Antibody Fv design against an Aquimarina plasmid stabilization protein

Target, the plasmid stabilization protein or possibly one domain of it: MVLKTALQFAKDFKSIKDVSLRHKVKHVLESLKTAKSVNDVPHFKKINGNDKAYKMGIGFYYLVGIITSEQEITLMRLLHRDQVLQVIKNT

Starting Fv: VH: DVQLVESGGGLVQPGGSRKLSCSASGFTVGNYYMHWVRQAPEKGLEWVAYIEEEPGDGYYADTVKGRFTISRDDPKNTLFLQMTSLRSEDTAMYYCVRLAPPGSPRASIFWGQGTTLTVSS VL: DIVMTQATSSVPVTPGESVSISCRSSKSLLLSFGINTLYWFLQRPGQSPQLLIYRASNRDSGVPDRFSGSGSGTAFTLTISRLEAEDVGVYYCMQMVQPPVTFGAGTKLELK

A model of the two together, with the target as the first chain:
Amino acid sequence: MVLKTALQFAKDFKSIKDVSLRHKVKHVLESLKTAKSVNDVPHFKKINGNDKAYKMGIGFYYLVGIITSEQEITLMRLLHRDQVLQVIKNT
Amino acid sequence: DVQLVESGGGLVQPGGSRKLSCSASGFTVGNYYMHWVRQAPEKGLEWVAYIEEEPGDGYYADTVKGRFTISRDDPKNTLFLQMTSLRSEDTAMYYCVRLAPPGSPRASIFWGQGTTLTVSS
Amino acid sequence: DIVMTQATSSVPVTPGESVSISCRSSKSLLLSFGINTLYWFLQRPGQSPQLLIYRASNRDSGVPDRFSGSGSGTAFTLTISRLEAEDVGVYYCMQMVQPPVTFGAGTKLELK
């Protein structure tokens, strides 16, 4: 798959101080790159009310992405579960 | 109404096995992060495991990794903790705990009443 | 692992007084948007834990306003003003920044 990252995702990722979480996120990114389609990543679920937006839980964080085709995803945010309400208000 | 009822505790010999159950009502367990937290007699709280939302993976504390397995049966709306190679240090009250979904306006955390496991000769 | 420290294990109290309970973490619990992932629970004798404060300073539904949480980063305080007899029990702080979820050892409030 084609994997792109938004500027805010890069900032979100750089703010993570937990080394284990950074390793898990990197592993998920590699899995997305090697997957044939978004449907081959079973932990990635659609966000209700948006047919192009997906989320995936990694520990206490959520990886949020936009699917532009079956073979292209743009990672938008990496947010702690306690931060998600703030993001919902801003979108 | 939300309700969590743990069962399956009791007395077990060291090296034995036991499966704890948590029956849930008022919500669907597969839509929540579900946790097991334990409390040894007259001690503090210790997190044991959690399972992600369906189809979700289980995650474990180092003290139980390789010995305990968290799982659920979605048709029965029940969370499980399968325990093997039990030690005296596993003696505790075991609580089933539900976390609110992300983005919830409340960070509600709901606890069951607990079930007691005693590992003793 | 993030270590949660409650330096005081027991506090004798009298109804009507104000009491503060401290909790410190070995790593910052502060996330962006000013969010601290610190939780306070009360465990009354013979009962399951009950959530009091979420995200350091927010009272859970039905929690009296005599309970307040403060602090940020690595240092947090739970304050109980005009303490009532029903407020006795063990108070735990908890972090949910990263697995494993960790708790302080607890601070017991006991009537004098």

The site combines a loop carrying target G59 and F60, strand residues Y61, Y62 and H80, and a helical stretch that includes R81, D82 and Q83. Target D18, S20, L21 and K24 form one flank, and H43, K45 and K55 another. Initially, the heavy chain mainly meets the loop, R81 and the K45 flank, while the light chain covers F60 and H80 through Q86. Numbering is sequential within each chain. All structures and effects on binding are computed, not measured. Each round is compared with the parent, the best design so far.

Round 1. Heavy-chain Y33W and P55T with light-chain V97L are predicted to be tolerated, with no clear gain. In CDR-H1, W33 trades the tyrosine's hydrogen bond to the target G59 backbone for one to Y62, and lies against G59, F60 and R81. Heavy-chain T55 meets target H43, and the light-chain L97 backbone bonds to H80. Heavy-chain E54 loses its bond to target K45, so gains and losses may cancel. The parent stays.

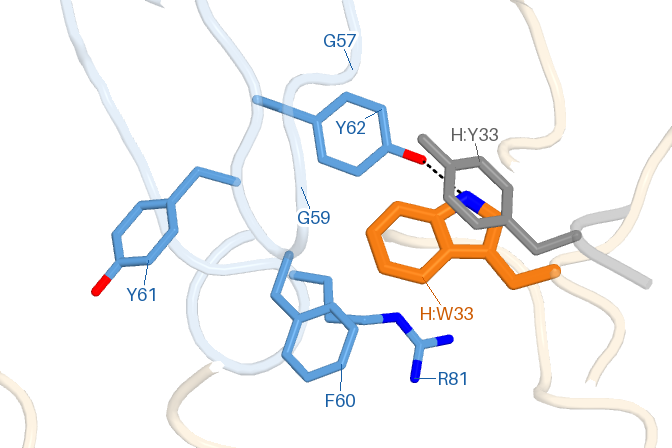
Heavy-chain Y33W near target G59, F60, Y62 and R81, with the old side chain gray, the new one orange and target residues blue. Each close-up shows one of several predicted models, with close polar atoms joined by dashes; the text goes by what most predictions agree on, which may be fewer bonds.

Round 2. With heavy-chain A100P and light-chain T37S, the design ranks about level with the parent. Heavy-chain residue 100 bonds to target R81 through its backbone, which proline still manages. In CDR-L1, the smaller S37 exchanges threonine's packing against target H80 and D82 for a hydrogen bond to D82. Neither substitution is kept.

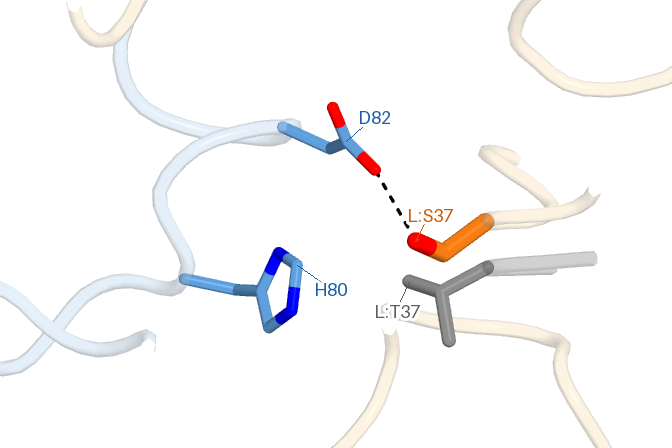
Light-chain T37S beside target H80 and D82.

Round 3. Heavy-chain Y33W with light-chain M96Q and P99E is predicted to impair binding severely. In the parent, Y33 bonds to target G59, and both CDR-L3 residues lean on target F60. The variant cannot be placed reliably, so its contacts offer no explanation. Y33W was tolerated in other company in round 1, which suggests that context matters. All three are dropped.

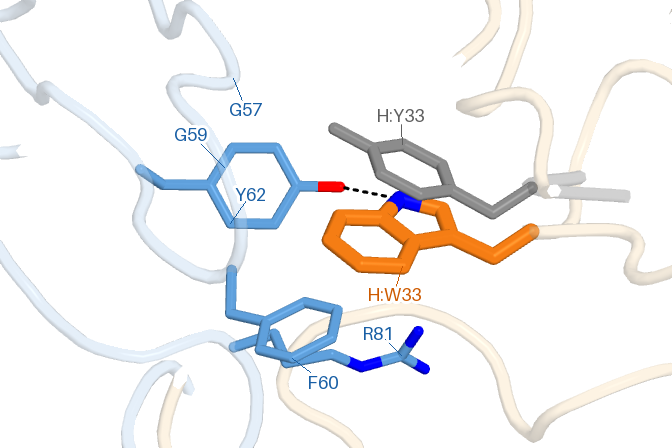
Heavy-chain Y33W with target G59, F60, Y62 and R81.

Round 4. Combining heavy-chain Y33K and light-chain F33R leaves predicted affinity essentially unchanged. The lysine only grazes target G59 and Y62, giving up the tyrosine's hydrogen bond. The arginine replaces a contact with target Q86 and sits near the like-charged R77, while heavy-chain E53 loses its salt bridge to target K55. The contacts do not explain why these losses cost so little. The parent is unchanged.

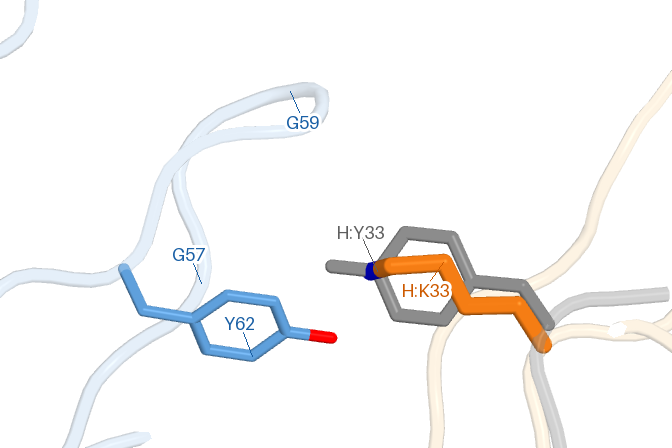
Heavy-chain Y33K near target G57, G59 and Y62.

Round 5. Heavy-chain L99E and light-chain P100Y together are predicted to improve binding. In CDR-H3, leucine simply rested against target R81; glutamate keeps that contact and adds a salt bridge. Light-chain Y100 brushes target F60, where proline had no steady contact. Heavy-chain E52 also gains a bond to the target G59 backbone, and heavy-chain D57 pairs with K24. Charge pairing at R81 is a plausible cause, though neither substitution is tested alone. Both enter the new parent.

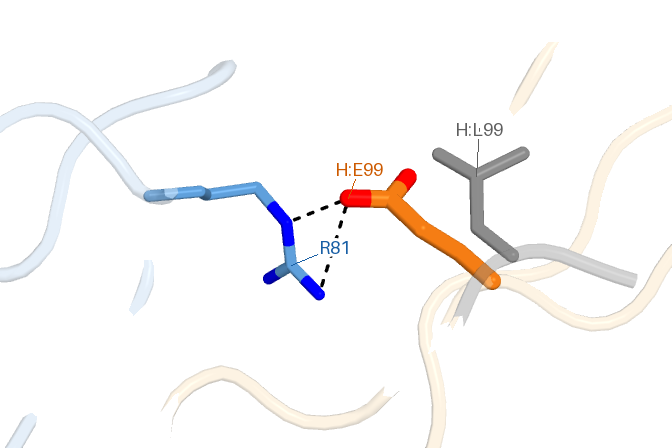
Heavy-chain L99E beside target R81.

Round 6. The variant carrying heavy-chain Y33F and light-chain L31D and Y100L is expected to be a much weaker binder. Y33 in this parent bonds to the backbone of target I58 and G59, which phenylalanine's side chain cannot do. Light-chain L31 covers target H80 and Q83, and aspartate offers less nonpolar surface; Y100 has little contact to lose. No dependable model of the complex emerges, leaving the cause unresolved, and the set is discarded.

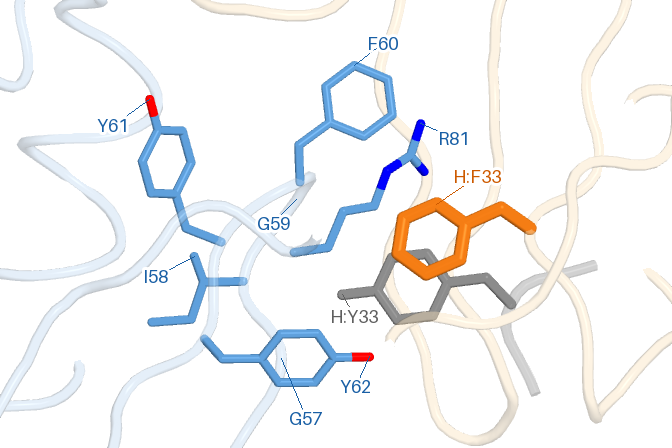
Heavy-chain Y33F with target I58, G59, Y62 and R81.

Round 7. Heavy-chain E53Y plus light-chain M96L and Q98I ranks far lower and is set aside. The parent's E53 pairs with target K55 and bonds to Y62. Its M96 contacts target F60 and H80, while Q98 lies against D18, L21 and Y61 and bonds to the F60 backbone. Removing a charge and an amide could undo these polar links, but the variant's placement is too uncertain to tell.

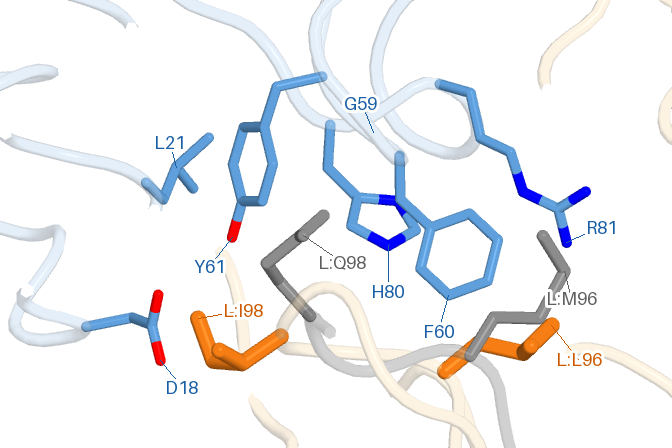
Light-chain Q98I and M96L near target D18, L21, F60, Y61 and H80.

Round 8. Heavy-chain Y33F and P55T are predicted to be highly damaging, and neither is retained. The parent's P55 rests against target H43; the variant's contacts cannot be trusted. P55T was tolerated in round 1 and Y33F recurs from round 6, so suspicion falls on the missing hydroxyl. Any such need would depend on the parent, since tryptophan and lysine were tolerated there in rounds 1 and 4.

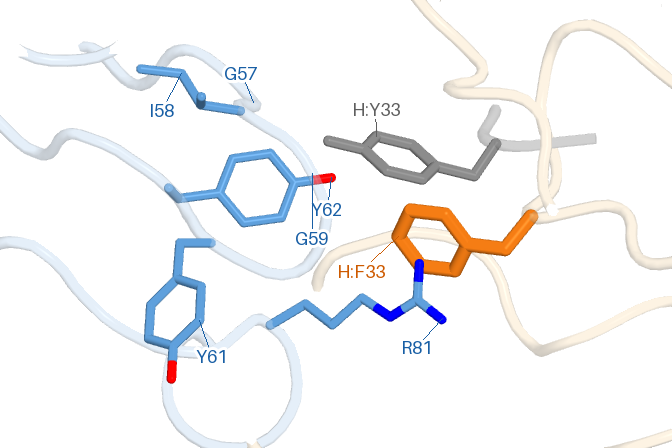
Heavy-chain Y33F near target I58, G59, Y61 and Y62.

Round 9. Heavy-chain P101N with light-chain L31E is expected to reduce affinity. Proline was only marginally in touch with target R81, and asparagine finds no lasting partner. E31 keeps target H80 and bonds to Y61, but gives up leucine's contact with Q83, and neighboring light-chain S32 loses its Q83 hydrogen bond. A nonpolar side chain may seat CDR-L1 better, although a more flexible CDR-H3 could also contribute. The parent stands.

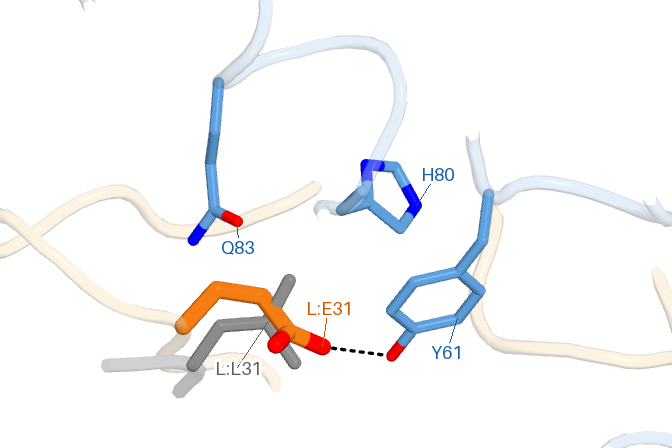
Light-chain L31E with target Y61, H80 and Q83.

Round 10. Pairing heavy-chain E52D with light-chain Y39L is predicted to impair binding sharply. In the parent, E52 lies against target I58 and bonds to the G59 backbone, while Y39 bonds to D82. Aspartate may be too short for the first bond, and leucine has no hydroxyl for the second. Without a credible structure these remain inferences. Both are rejected.

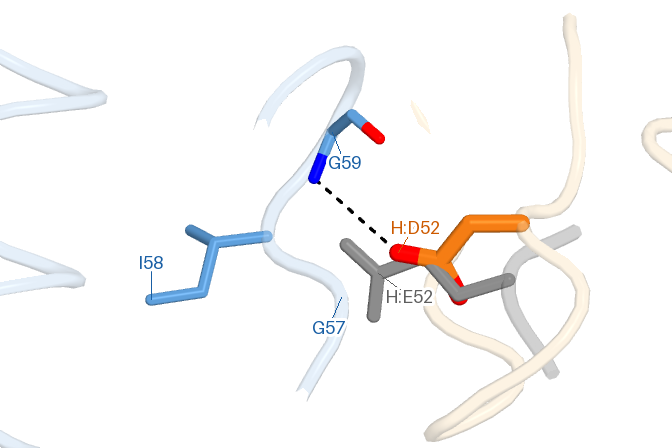
Heavy-chain E52D near target G57, I58 and G59.

Round 11. Heavy-chain Y33H and D57R rank lower than the parent and are not kept. The smaller histidine only skims the target loop, losing the bonds to I58 and G59. R57 bonds to target H43 and the G57 backbone, but the charge reversal removes the salt bridge to K24. Heavy-chain Y59 also loses its bond to that lysine. The new bonds apparently do not make up for the old ones.

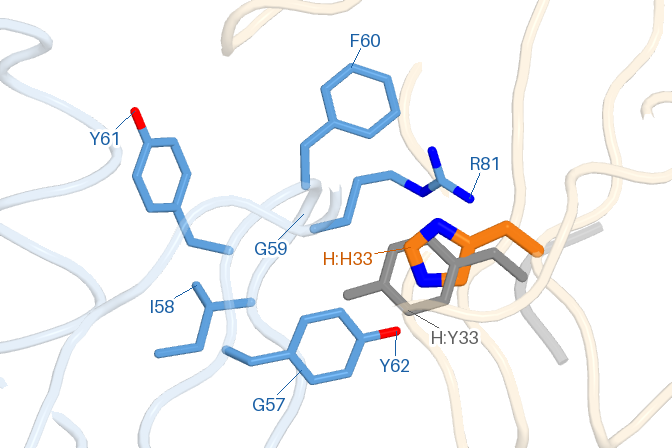
Heavy-chain Y33H with target I58, G59, F60 and Y62.

Round 12. Light-chain M96Q, V97L and P99E are expected to enhance affinity. Q96 preserves methionine's contact with target F60 and its backbone bond to H80, and L97 adds another backbone bond to H80. Where proline hardly reached the target, E99 bonds to S20, lies against L21 and forms a salt bridge with K24, despite the nearby negative D18. Heavy-chain D57 gives up K24, while heavy-chain E53 pairs with R81.

Two of these substitutions appeared in round 3, with Y33W and an earlier parent, so their effect evidently depends on their surroundings. All three are carried forward.

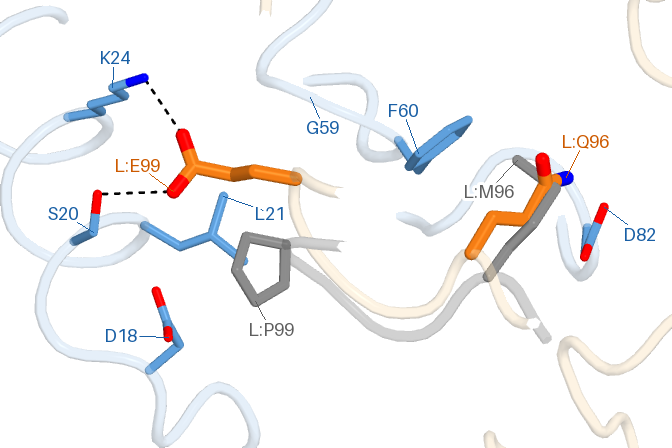
Light-chain P99E and M96Q near target D18, S20, L21, K24 and F60.

Round 13. With heavy-chain E52Q and E54D, the Fv is expected to be a stronger binder. Q52 keeps glutamate's reach and bonds to the backbone of target G57 as well as G59. An amide can both donate and accept hydrogen bonds, which may suit this exposed backbone. D54 bonds through its own backbone to target K45, which E54 scarcely contacted, and heavy-chain P55 settles against K45 too. The pair shares the credit and defines the new parent.

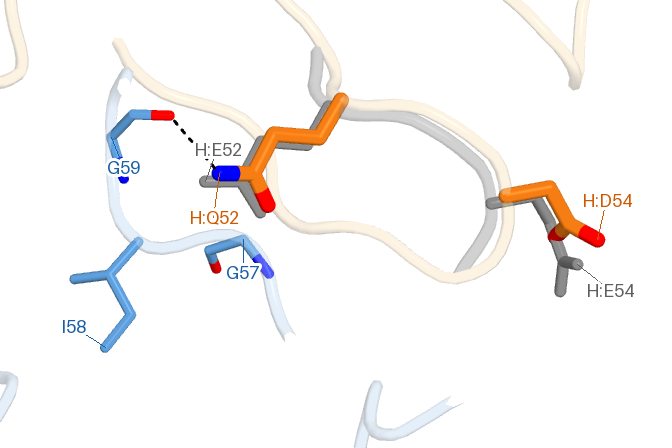
Heavy-chain E52Q and E54D, with target G57, I58 and G59.

Round 14. Heavy-chain P55L with light-chain E99Y is predicted to impair binding. Tyrosine still covers target S20, L21 and K24, but loses the hydrogen bond and salt bridge. L55 replaces proline's packing against target H43 and K45 with a backbone bond to H43, and heavy-chain D54 shifts from K45 to K55. Bulk may be a poor substitute for charge beside K24, though either substitution could be responsible. The parent is retained.

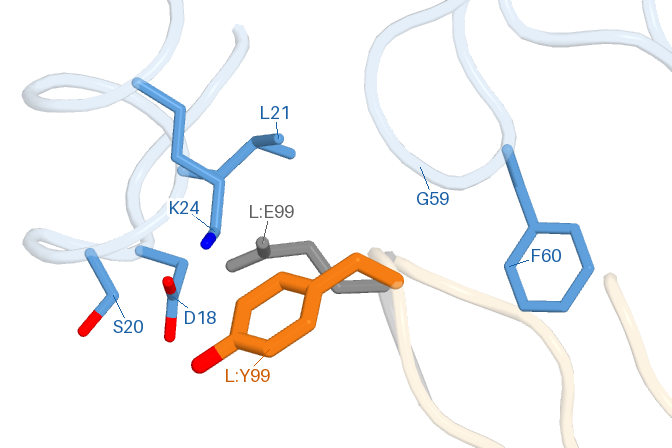
Light-chain E99Y beside target D18, S20, L21 and K24.

Round 15. Heavy-chain Y50Q and P55L with light-chain Y100F are expected to reduce affinity greatly. Y50 lay against target F60, whereas glutamine makes only glancing contact. L55 again bonds to target H43, and F100 stays peripheral, like the tyrosine before it. Heavy-chain Y33 loses its hold on target G59 and F60, and Q52 its bond to G57. The aromatic ring at heavy-chain position 50 may support this whole cluster. None is adopted.

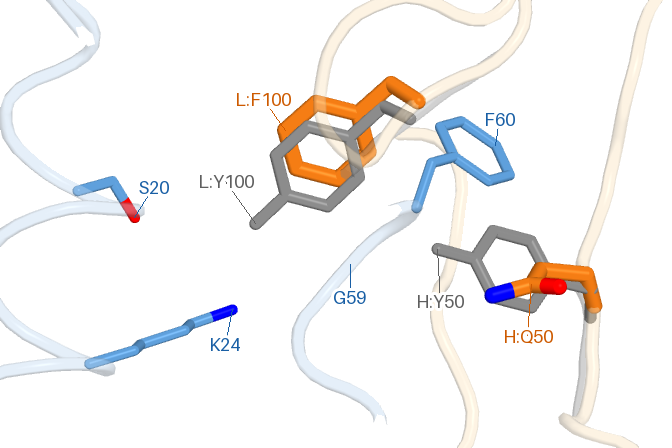
Heavy-chain Y50Q and light-chain Y100F near target K24, G59 and F60.

Round 16. The heavy-chain trio Y33N, G56P and P102T ranks far below the parent, which stays. The short N33 loses the bond to target G59 and the packing against F60 and R81. P56, like glycine, is barely within reach of target H43, though nearby heavy-chain D54 and P55 rearrange around K45. T102 keeps target Y62 and R81, adding V84 and a bond to Y62. Losses at the loop may outweigh those additions.

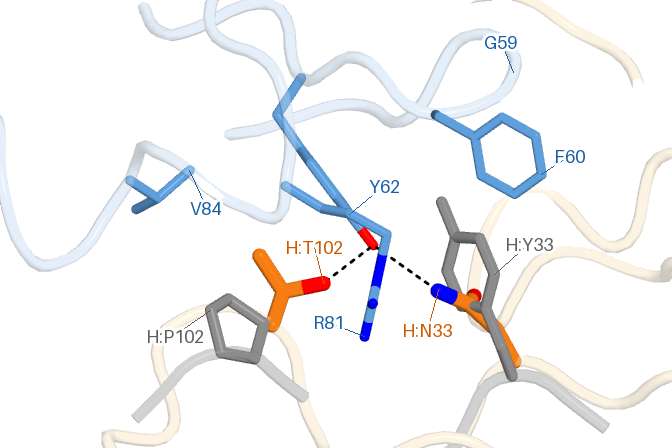
Heavy-chain P102T and Y33N with target G59, F60, Y62, R81 and V84.

Round 17. Heavy-chain Y50N with light-chain I35R and L97V is predicted to be strongly damaging. N50 largely leaves target F60, and heavy-chain Y33 and Q52 lose bonds to the loop, echoing round 15. R35 exchanges isoleucine's packing against target D82, Q83 and Q86 for a bond to the D82 backbone, without a salt bridge. V97 keeps its backbone bond to target H80, making the other two likelier causes. The set is dropped.

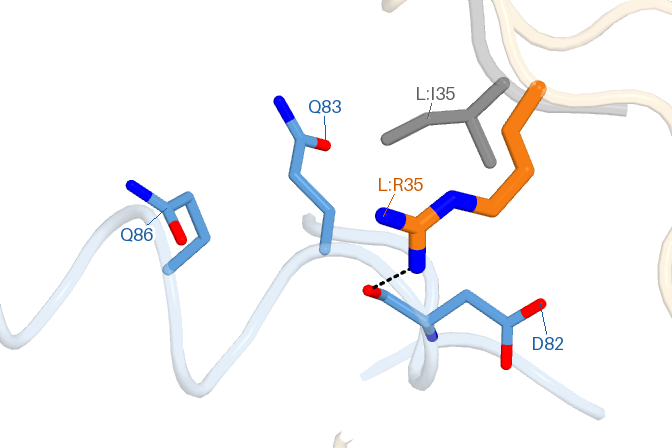
Light-chain I35R beside target D82, Q83 and Q86.

The best design is the parent from round 13: VH: DVQLVESGGGLVQPGGSRKLSCSASGFTVGNYYMHWVRQAPEKGLEWVAYIQEDPGDGYYADTVKGRFTISRDDPKNTLFLQMTSLRSEDTAMYYCVREAPPGSPRASIFWGQGTTLTVSS VL: DIVMTQATSSVPVTPGESVSISCRSSKSLLLSFGINTLYWFLQRPGQSPQLLIYRASNRDSGVPDRFSGSGSGTAFTLTISRLEAEDVGVYYCMQQLQEYVTFGAGTKLELK

It carries heavy-chain E52Q, E54D and L99E and light-chain M96Q, V97L, P99E and P100Y. It ranks far higher than the start, and its interface is modelled with confidence.

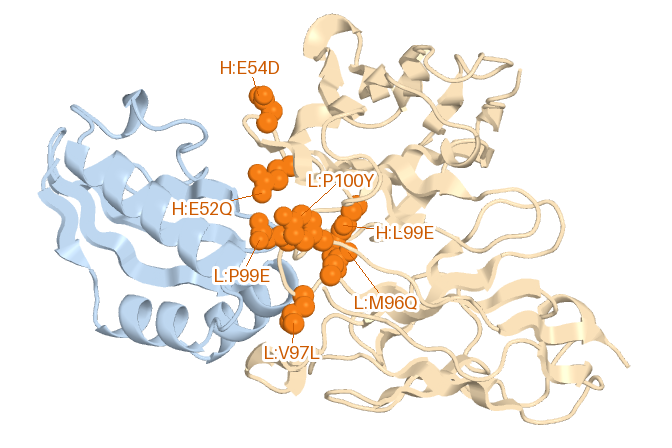
The final complex, with the target pale blue, the Fv pale orange and side chains that differ from the start as orange spheres.

The predictions favor a binder that surrounds the target's G57 to F60 loop with aromatic rings and hydrogen-bonding groups: tyrosine at heavy-chain 33 and 50, and glutamine at heavy-chain 52 and light-chain 98. They favor glutamate at heavy-chain 99 for target R81 and at light-chain 99 for K24, with heavy-chain D54 and P55 beside K45. Along the target's H80 to Q86 stretch, the preferred arrangement has nonpolar light-chain L31 and I35, light-chain Y39 and R55 engaging D82, and backbone bonds from light-chain 96 and 97 to H80.

The predictions argue against small polar residues at heavy-chain 33 or 50, phenylalanine at heavy-chain 33, a shortened side chain at heavy-chain 52, and charges at light-chain 31 or 35. Every substitution was tested in combination, so these preferences are inferred from groups and may shift with the parent.